# Mutating a nanobody against a helix-turn-helix regulator

Our target was a helix-turn-helix transcriptional regulator from Bacillales.

Target sequence: MTTTDGEFLTLEEAAEQLGVSKSTLNTYIKQGLETVNISSQPQISKHTIELLKNPVECIRMQINFQEQYLRNQSPEERLSEINEKLSELQIKYNSSSFDEAFKDFNGDSMEDPYDYYLWRDLEEEKEEFDNRHY

Starting nanobody, numbered sequentially rather than by an antibody scheme: QVQLQESGGGLVQAGGSLRLSCAASGSTSGIRFTTWYRQAPGKQREWVATMASDGTTDYASSVEGRFTLSRDNAKNTVYLQMNSLKPEDTAVYYCNLNRRSLQYWGQGTQVTVSS

Predicted complex (target, then binder):
Amino acid sequence: MTTTDGEFLTLEEAAEQLGVSKSTLNTYIKQGLETVNISSQPQISKHTIELLKNPVECIRMQINFQEQYLRNQSPEERLSEINEKLSELQIKYNSSSFDEAFKDFNGDSMEDPYDYYLWRDLEEEKEEFDNRHY
Amino acid sequence: QVQLQESGGGLVQAGGSLRLSCAASGSTSGIRFTTWYRQAPGKQREWVATMASDGTTDYASSVEGRFTLSRDNAKNTVYLQMNSLKPEDTAVYYCNLNRRSLQYWGQGTQVTVSS
């Protein structure tokens, strides 16, 4: 038996319509996005979701969360995060080396080179930490 | 905090040109690379082009030779010049900005290419 009130969306439905992860949607809720309990499940009004489809509002919420995260992160925490992200990439590409993982890289052969640029930039940032040591 | 504004979309005839802008303002230190994606109705989001912090650019094969990235560092803006547009280029174009491993997305700008 499906719920017939078309005024609300489950969190999963809402996240899908906004194009965000459930984790990101939970962050919005913690920052003041209203929910209503229906059958002991938190749900969000369709009206609210339509407002958040406004690019400015959606972007503003994403930026606020990300800026708080960056503002609260110590240099030691960032270095630990860099190493974790590098480890995740090493597992994904079954390689401990950027040069090995992407030895055959060219723009024509890769559908989305995001991981290539991410790994490259993580290595650069890690080098910056090392270079501050005398 | 970073604010990201896309612009430059619109309706254009096949063979025409548009220039999209992805402007970042606010706390823009730490921006590492910028990527354009596009999404046509009913399709998955597709990579279009990336500009790295050192100015290196890469393009999807479907747009190479027709699209060109450039940037104005004083304005923290990356441009996507789209020439020889085809109906197949019709999509919402999204700017993605990487700052300290976090992704920031724009709201998208609609590009419609009529035959």

Nothing here was measured; every structure and every outcome is a computed prediction.

1. Under R99K, predicted affinity for the target held steady. The binder's Arg99, in CDR3, had formed a salt bridge with target Glu67. Lysine kept the positive charge but found no lasting partner, and the binder's Gln1, Tyr104 and Gln107 lost contacts with target Asn64, Ile63 and Ile59, respectively. Those interactions apparently mattered little, and the starting design remained the running best.

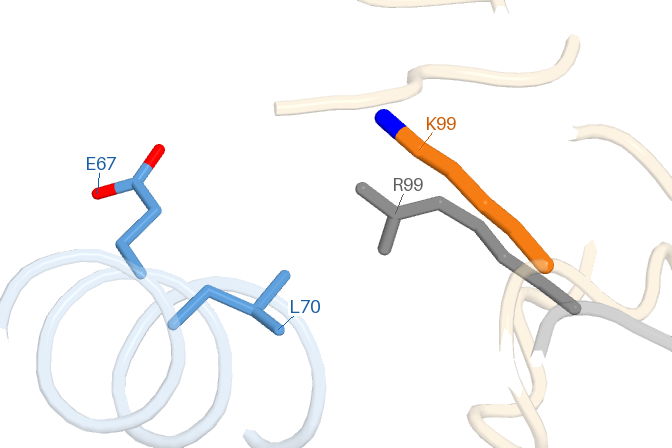
R99K beside target Glu67 and Leu70, with the old side chain in gray, the new one in orange and the target's residues in blue. Throughout, dashed lines are the polar contacts of just the one model drawn; a bond that most other predictions lack is treated as absent in the text.

2. When we introduced D54W, what we saw was looser predicted binding. In CDR2, the binder's Asp54 had made a salt bridge with target Arg120. Tryptophan removed the negative charge and added a bulky ring, and either change could have been the problem. The variant could not be placed reliably on the target, so its contacts could not settle the question. It was dropped.

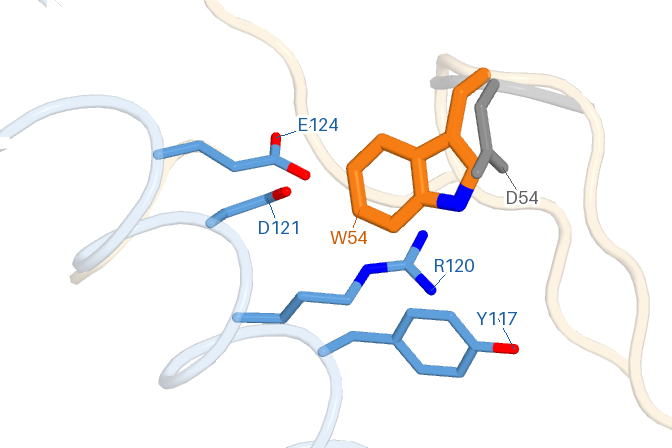
D54W laid onto the earlier design's pose, with target Tyr117, Arg120, Asp121 and Glu124.

3. We introduced F33Y, and what we got was a decline in predicted binding. The binder's Phe33, in CDR1, had nestled against Tyr114, Tyr117, Leu118 and Asp121 on a target helix. Tyrosine adds just a hydroxyl, which suggests that this spot had little room for an extra polar group. With no dependable model of the new complex, that remained an inference. Phenylalanine stayed.

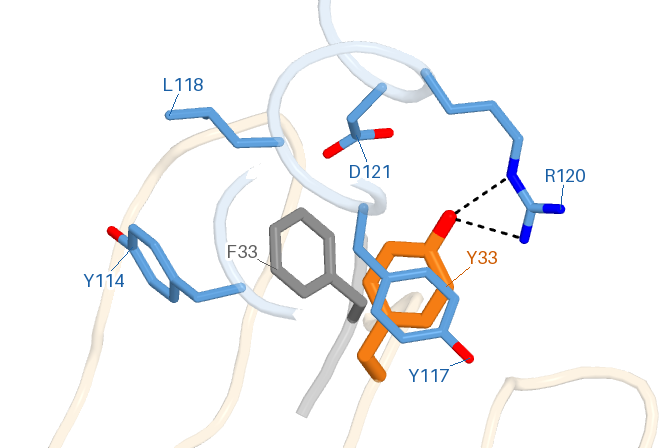
F33Y among target Tyr114, Tyr117, Leu118, Arg120 and Asp121.

4. The S101E variant was predicted to bind the target about as well as the running best. Ser101, in the binder's CDR3, had hydrogen-bonded to target Arg78 and rested against Lys85. You might have expected a glutamate to profit from those positive neighbours. But no gain appeared, and the variant's position was too uncertain to tell us why. We carried on with serine.

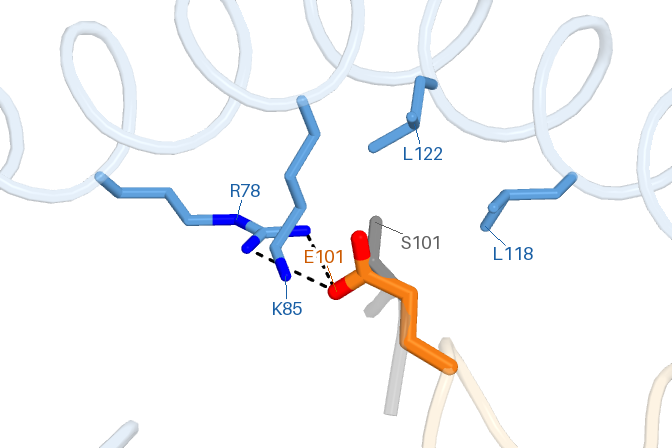
S101E with target Arg78, Lys85, Leu118 and Leu122.

5. With L102I, the modelled binder held the target just as firmly. Its CDR3 residue Leu102 had lain against target Gln66, Tyr69 and Leu70. Isoleucine, equally greasy but branched nearer the backbone, kept Gln66 and Leu70 and let go of Tyr69. The binder's Gln103 and Tyr104 also lost contacts with target Gln66, as did its Gln107 with target Ile59. The exact fit here seemed unimportant, and leucine stayed.

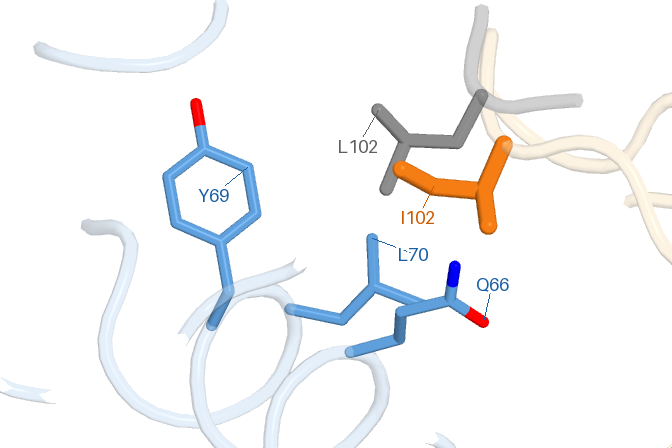
L102I next to target Gln66, Tyr69 and Leu70.

6. The F33R variant showed poorer predicted binding. Back in the binder's CDR1, arginine might in principle have paired with target Asp121, but no trustworthy arrangement of the complex emerged. A flexible, charged side chain was probably a poor substitute for a flat, nonpolar ring against target Tyr114, Tyr117 and Leu118. The starting design was still the running best.

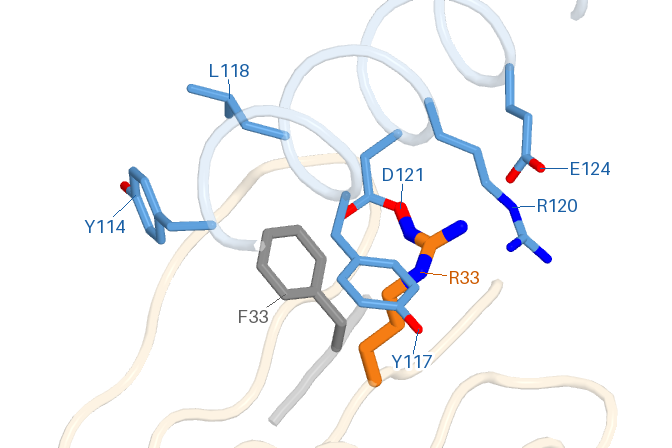
F33R with target Tyr114, Tyr117, Leu118, Arg120, Asp121 and Glu124.

7. Under T50E, computed affinity for the target went down. The binder's Thr50, in CDR2, had sat against target Tyr117. Glutamate is longer and charged, and taking water away from a carboxylate to put it beside an aromatic ring tends to be costly. That was a plausible reason, although the variant's contacts could not be established. Threonine was retained.

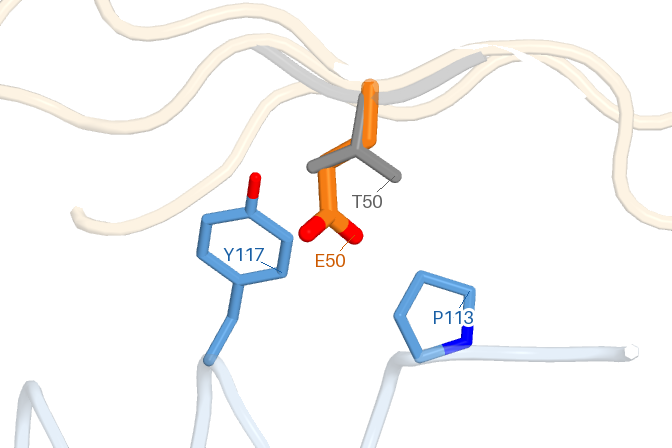
T50E laid onto the earlier design's pose, near target Pro113 and Tyr117.

8. When we introduced A52L, what we saw was tighter predicted binding. Ala52, in the binder's CDR2, had touched only target Tyr117, whereas leucine reached Arg120 as well. In the binder's framework, Trp47 gained contact with target Tyr117, and Ser61 gained a hydrogen bond to target Asp108. In exchange, binder Arg32 lost its salt bridge to target Glu124, and binder Gln1 and Gln103 lost hydrogen bonds to target Asn64 and Gln66. The larger nonpolar side chain probably filled space that alanine had left open, though the wider shifts may have contributed. This variant became the running best.

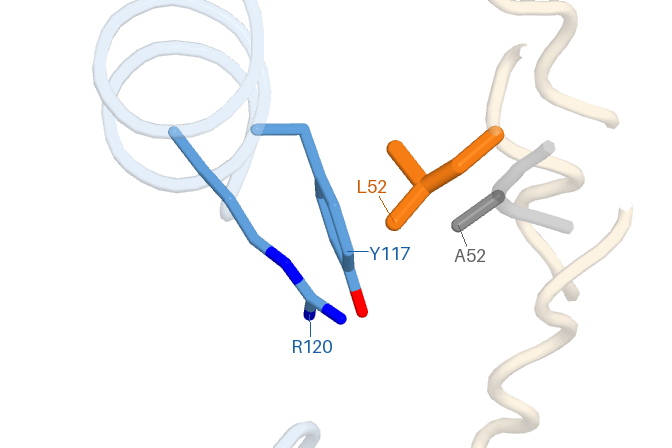
A52L beside target Tyr117 and Arg120.

9. We introduced L102V, and what we got was no real shift in predicted binding. Notice that in the new running best, the binder's Leu102 no longer had any consistent contact with the target. The smaller valine did settle against target Gln66, but to no evident benefit. This CDR3 position again seemed indifferent to the choice of branched nonpolar residue, and leucine stayed.

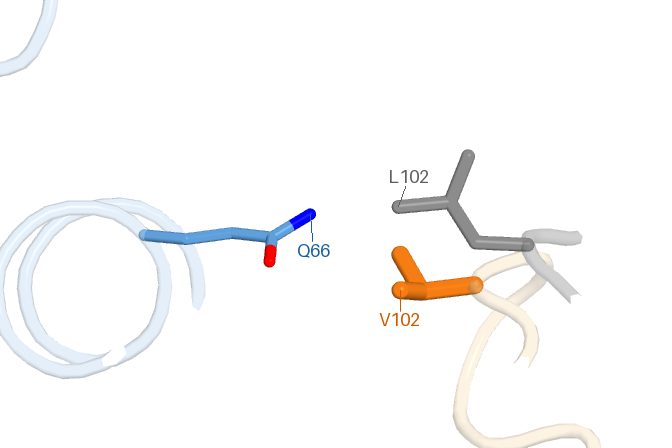
L102V and target Gln66.

10. The F33M variant was predicted to bind the target less avidly than the running best. Methionine in the binder's CDR1 still met target Tyr114 and Tyr117, but gave up Leu118 and Asp121. Binder Trp47 shifted from target Tyr117 to Glu111 and Asp112, while binder Arg32 lost its salt bridge to target Glu128 and binder Ser61 its hydrogen bond to target Asp108. So being nonpolar was apparently not enough. Taken with tyrosine and arginine, this suggested that the site preferred the shape of a plain phenyl ring, and Phe33 was kept.

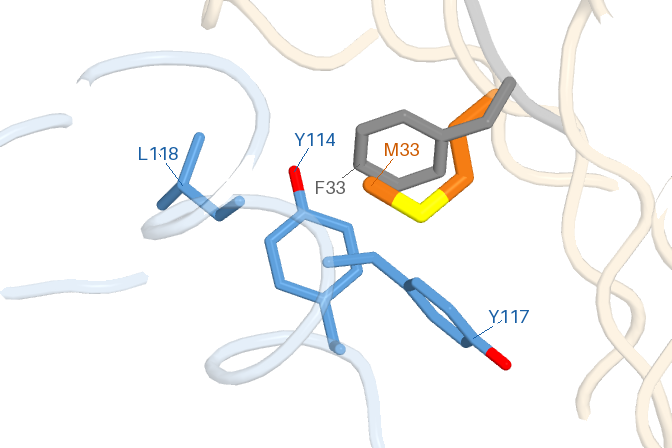
F33M with the old binder laid onto the new pose, showing target Tyr114, Tyr117 and Leu118.

11. With Q103R, the modelled binder held the target more firmly. Its Gln103, in CDR3, had leaned on target Tyr114. Arginine preserved that contact and added a salt bridge to Asp112 in a target loop. The likely advantage was a side chain long enough to lie along the ring while bringing a positive charge to the acid. The running best now carried A52L+Q103R.

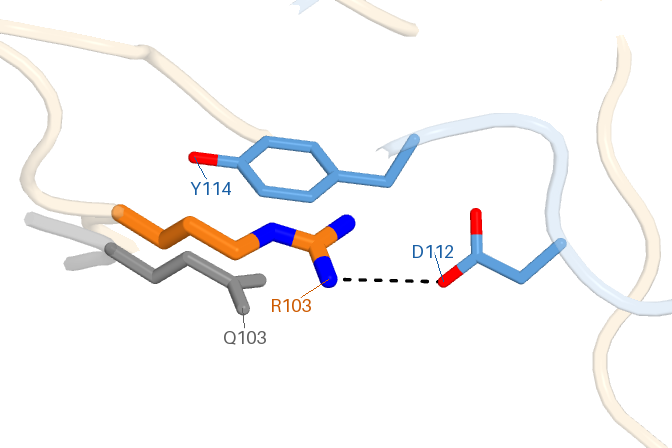
Q103R with target Asp112 and Tyr114.

12. The L52R variant showed poorer predicted binding. Arginine at this CDR2 position touched target Tyr117 and Arg120, just as leucine had, but it put a positive charge close to that of Arg120. Elsewhere, binder Ser53 lost a hydrogen bond to target Glu124, and binder Arg100 came up against target Arg78. Charge repulsion was the likeliest explanation, and Leu52 stayed.

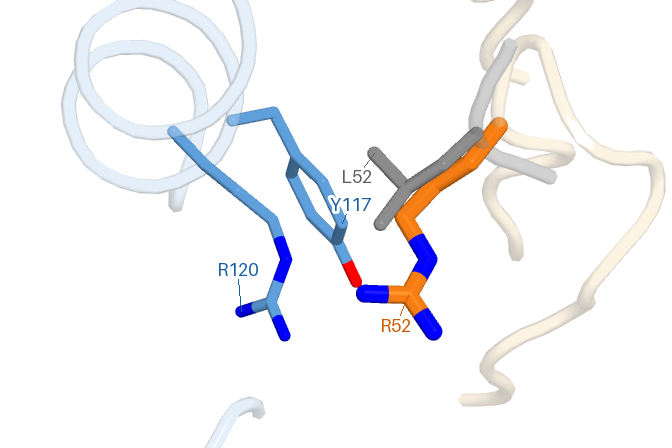
L52R next to target Tyr117 and Arg120.

13. Under S53Y, predicted affinity for the target held steady. The binder's Ser53, in CDR2, had hydrogen-bonded to target Glu124, while tyrosine only grazed target Asp121 and Glu128. It seemed that the hydrogen bond was worth little and that the ring found little to rest on. The running best did not change.

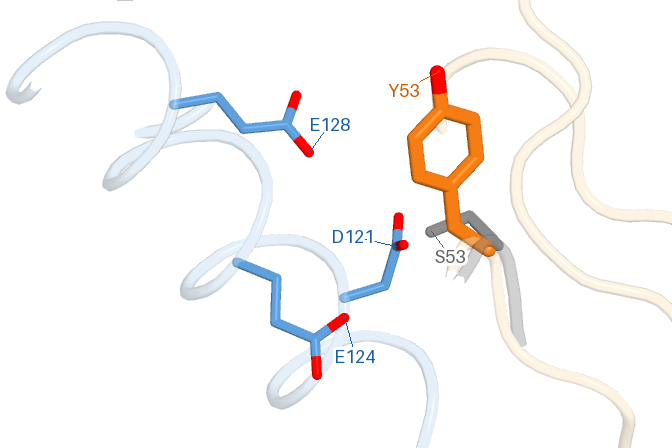
S53Y near target Asp121, Glu124 and Glu128.

14. When we introduced R100Y, what we saw was tighter predicted binding. At the outset, Arg100 in the binder's CDR3 had formed a salt bridge with target Glu125, but in the running best it merely brushed target Leu70, Gln73 and Arg78. Tyrosine made solid contact with Leu70. Laying a ring on that nonpolar side chain probably helped, and so might removing a positive charge near Arg78. The mutation joined the running best.

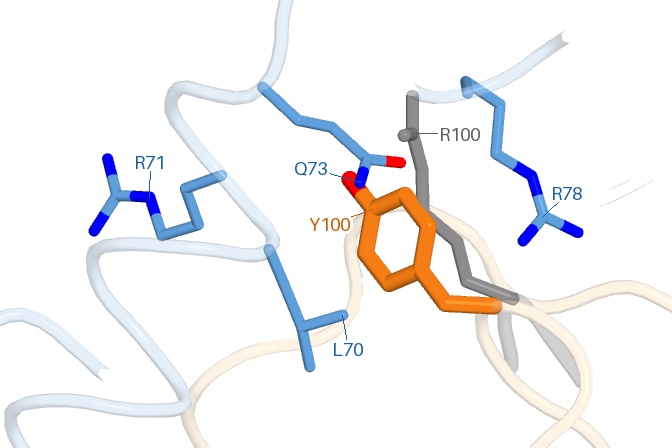
R100Y among target Leu70, Arg71, Gln73 and Arg78.

15. We introduced D58E, and what we got was no real shift in predicted binding. The binder's Asp58, in CDR2, had rested against target Tyr117, hydrogen-bonded to it and formed a salt bridge with target Arg120. Glutamate did all the same things, so the site apparently accommodated either length of acid. Aspartate was retained.

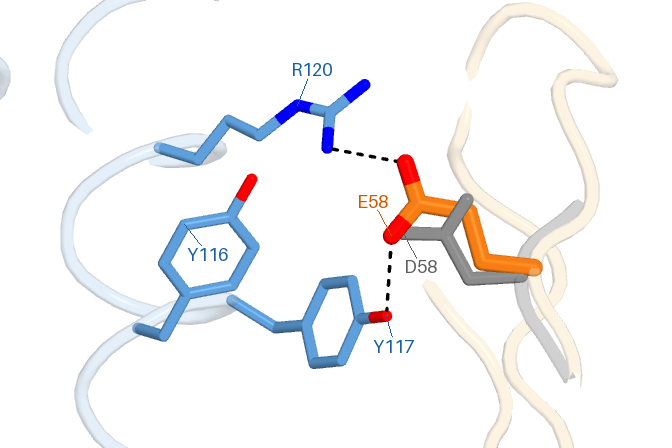
D58E with target Tyr116, Tyr117 and Arg120.

That left A52L+Q103R+R100Y as the best design overall. It was predicted to bind far better than the starting nanobody, with moderate confidence in the modelled interface.

Final sequence: QVQLQESGGGLVQAGGSLRLSCAASGSTSGIRFTTWYRQAPGKQREWVATMLSDGTTDYASSVEGRFTLSRDNAKNTVYLQMNSLKPEDTAVYYCNLNRYSLRYWGQGTQVTVSS

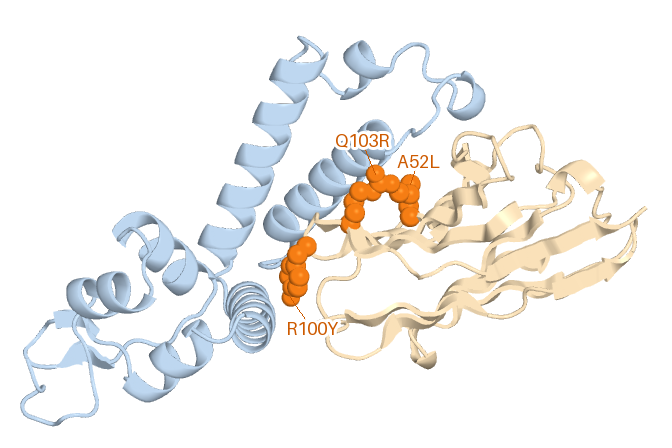
The whole final complex, with the target in pale blue, the binder in pale orange and the side chains that differ from the start as orange spheres.

So what did this target want from a binder? The predictions favored close, uncharged packing around the target's Tyr114 and Tyr117. On the binder, that meant phenylalanine at 33, threonine over glutamate at 50, and leucine over alanine or arginine at 52. They also favored tyrosine at binder position 100, against target Leu70.

Around that core, the predictions favored complementary charges, most clearly binder Arg103 facing target Asp112. In the final model, binder Arg32 also paired with target Asp121 and Glu128, and binder Asp58 with target Arg120, where glutamate served about equally well. The binder's Tyr37, Trp47, Ser61 and Asn98 supplied further contacts, though, like Arg32, they were never mutated. Binder positions 53, 99, 101 and 102 tolerated the substitutions tried without gaining from them.

As for what to avoid, the predictions argued against tyrosine, arginine or methionine in place of binder Phe33, and against tryptophan in place of binder Asp54. They also disfavored charge in unsuitable surroundings: a glutamate at 50 next to the target's Tyr117, or an arginine at 52 next to the target's Arg120.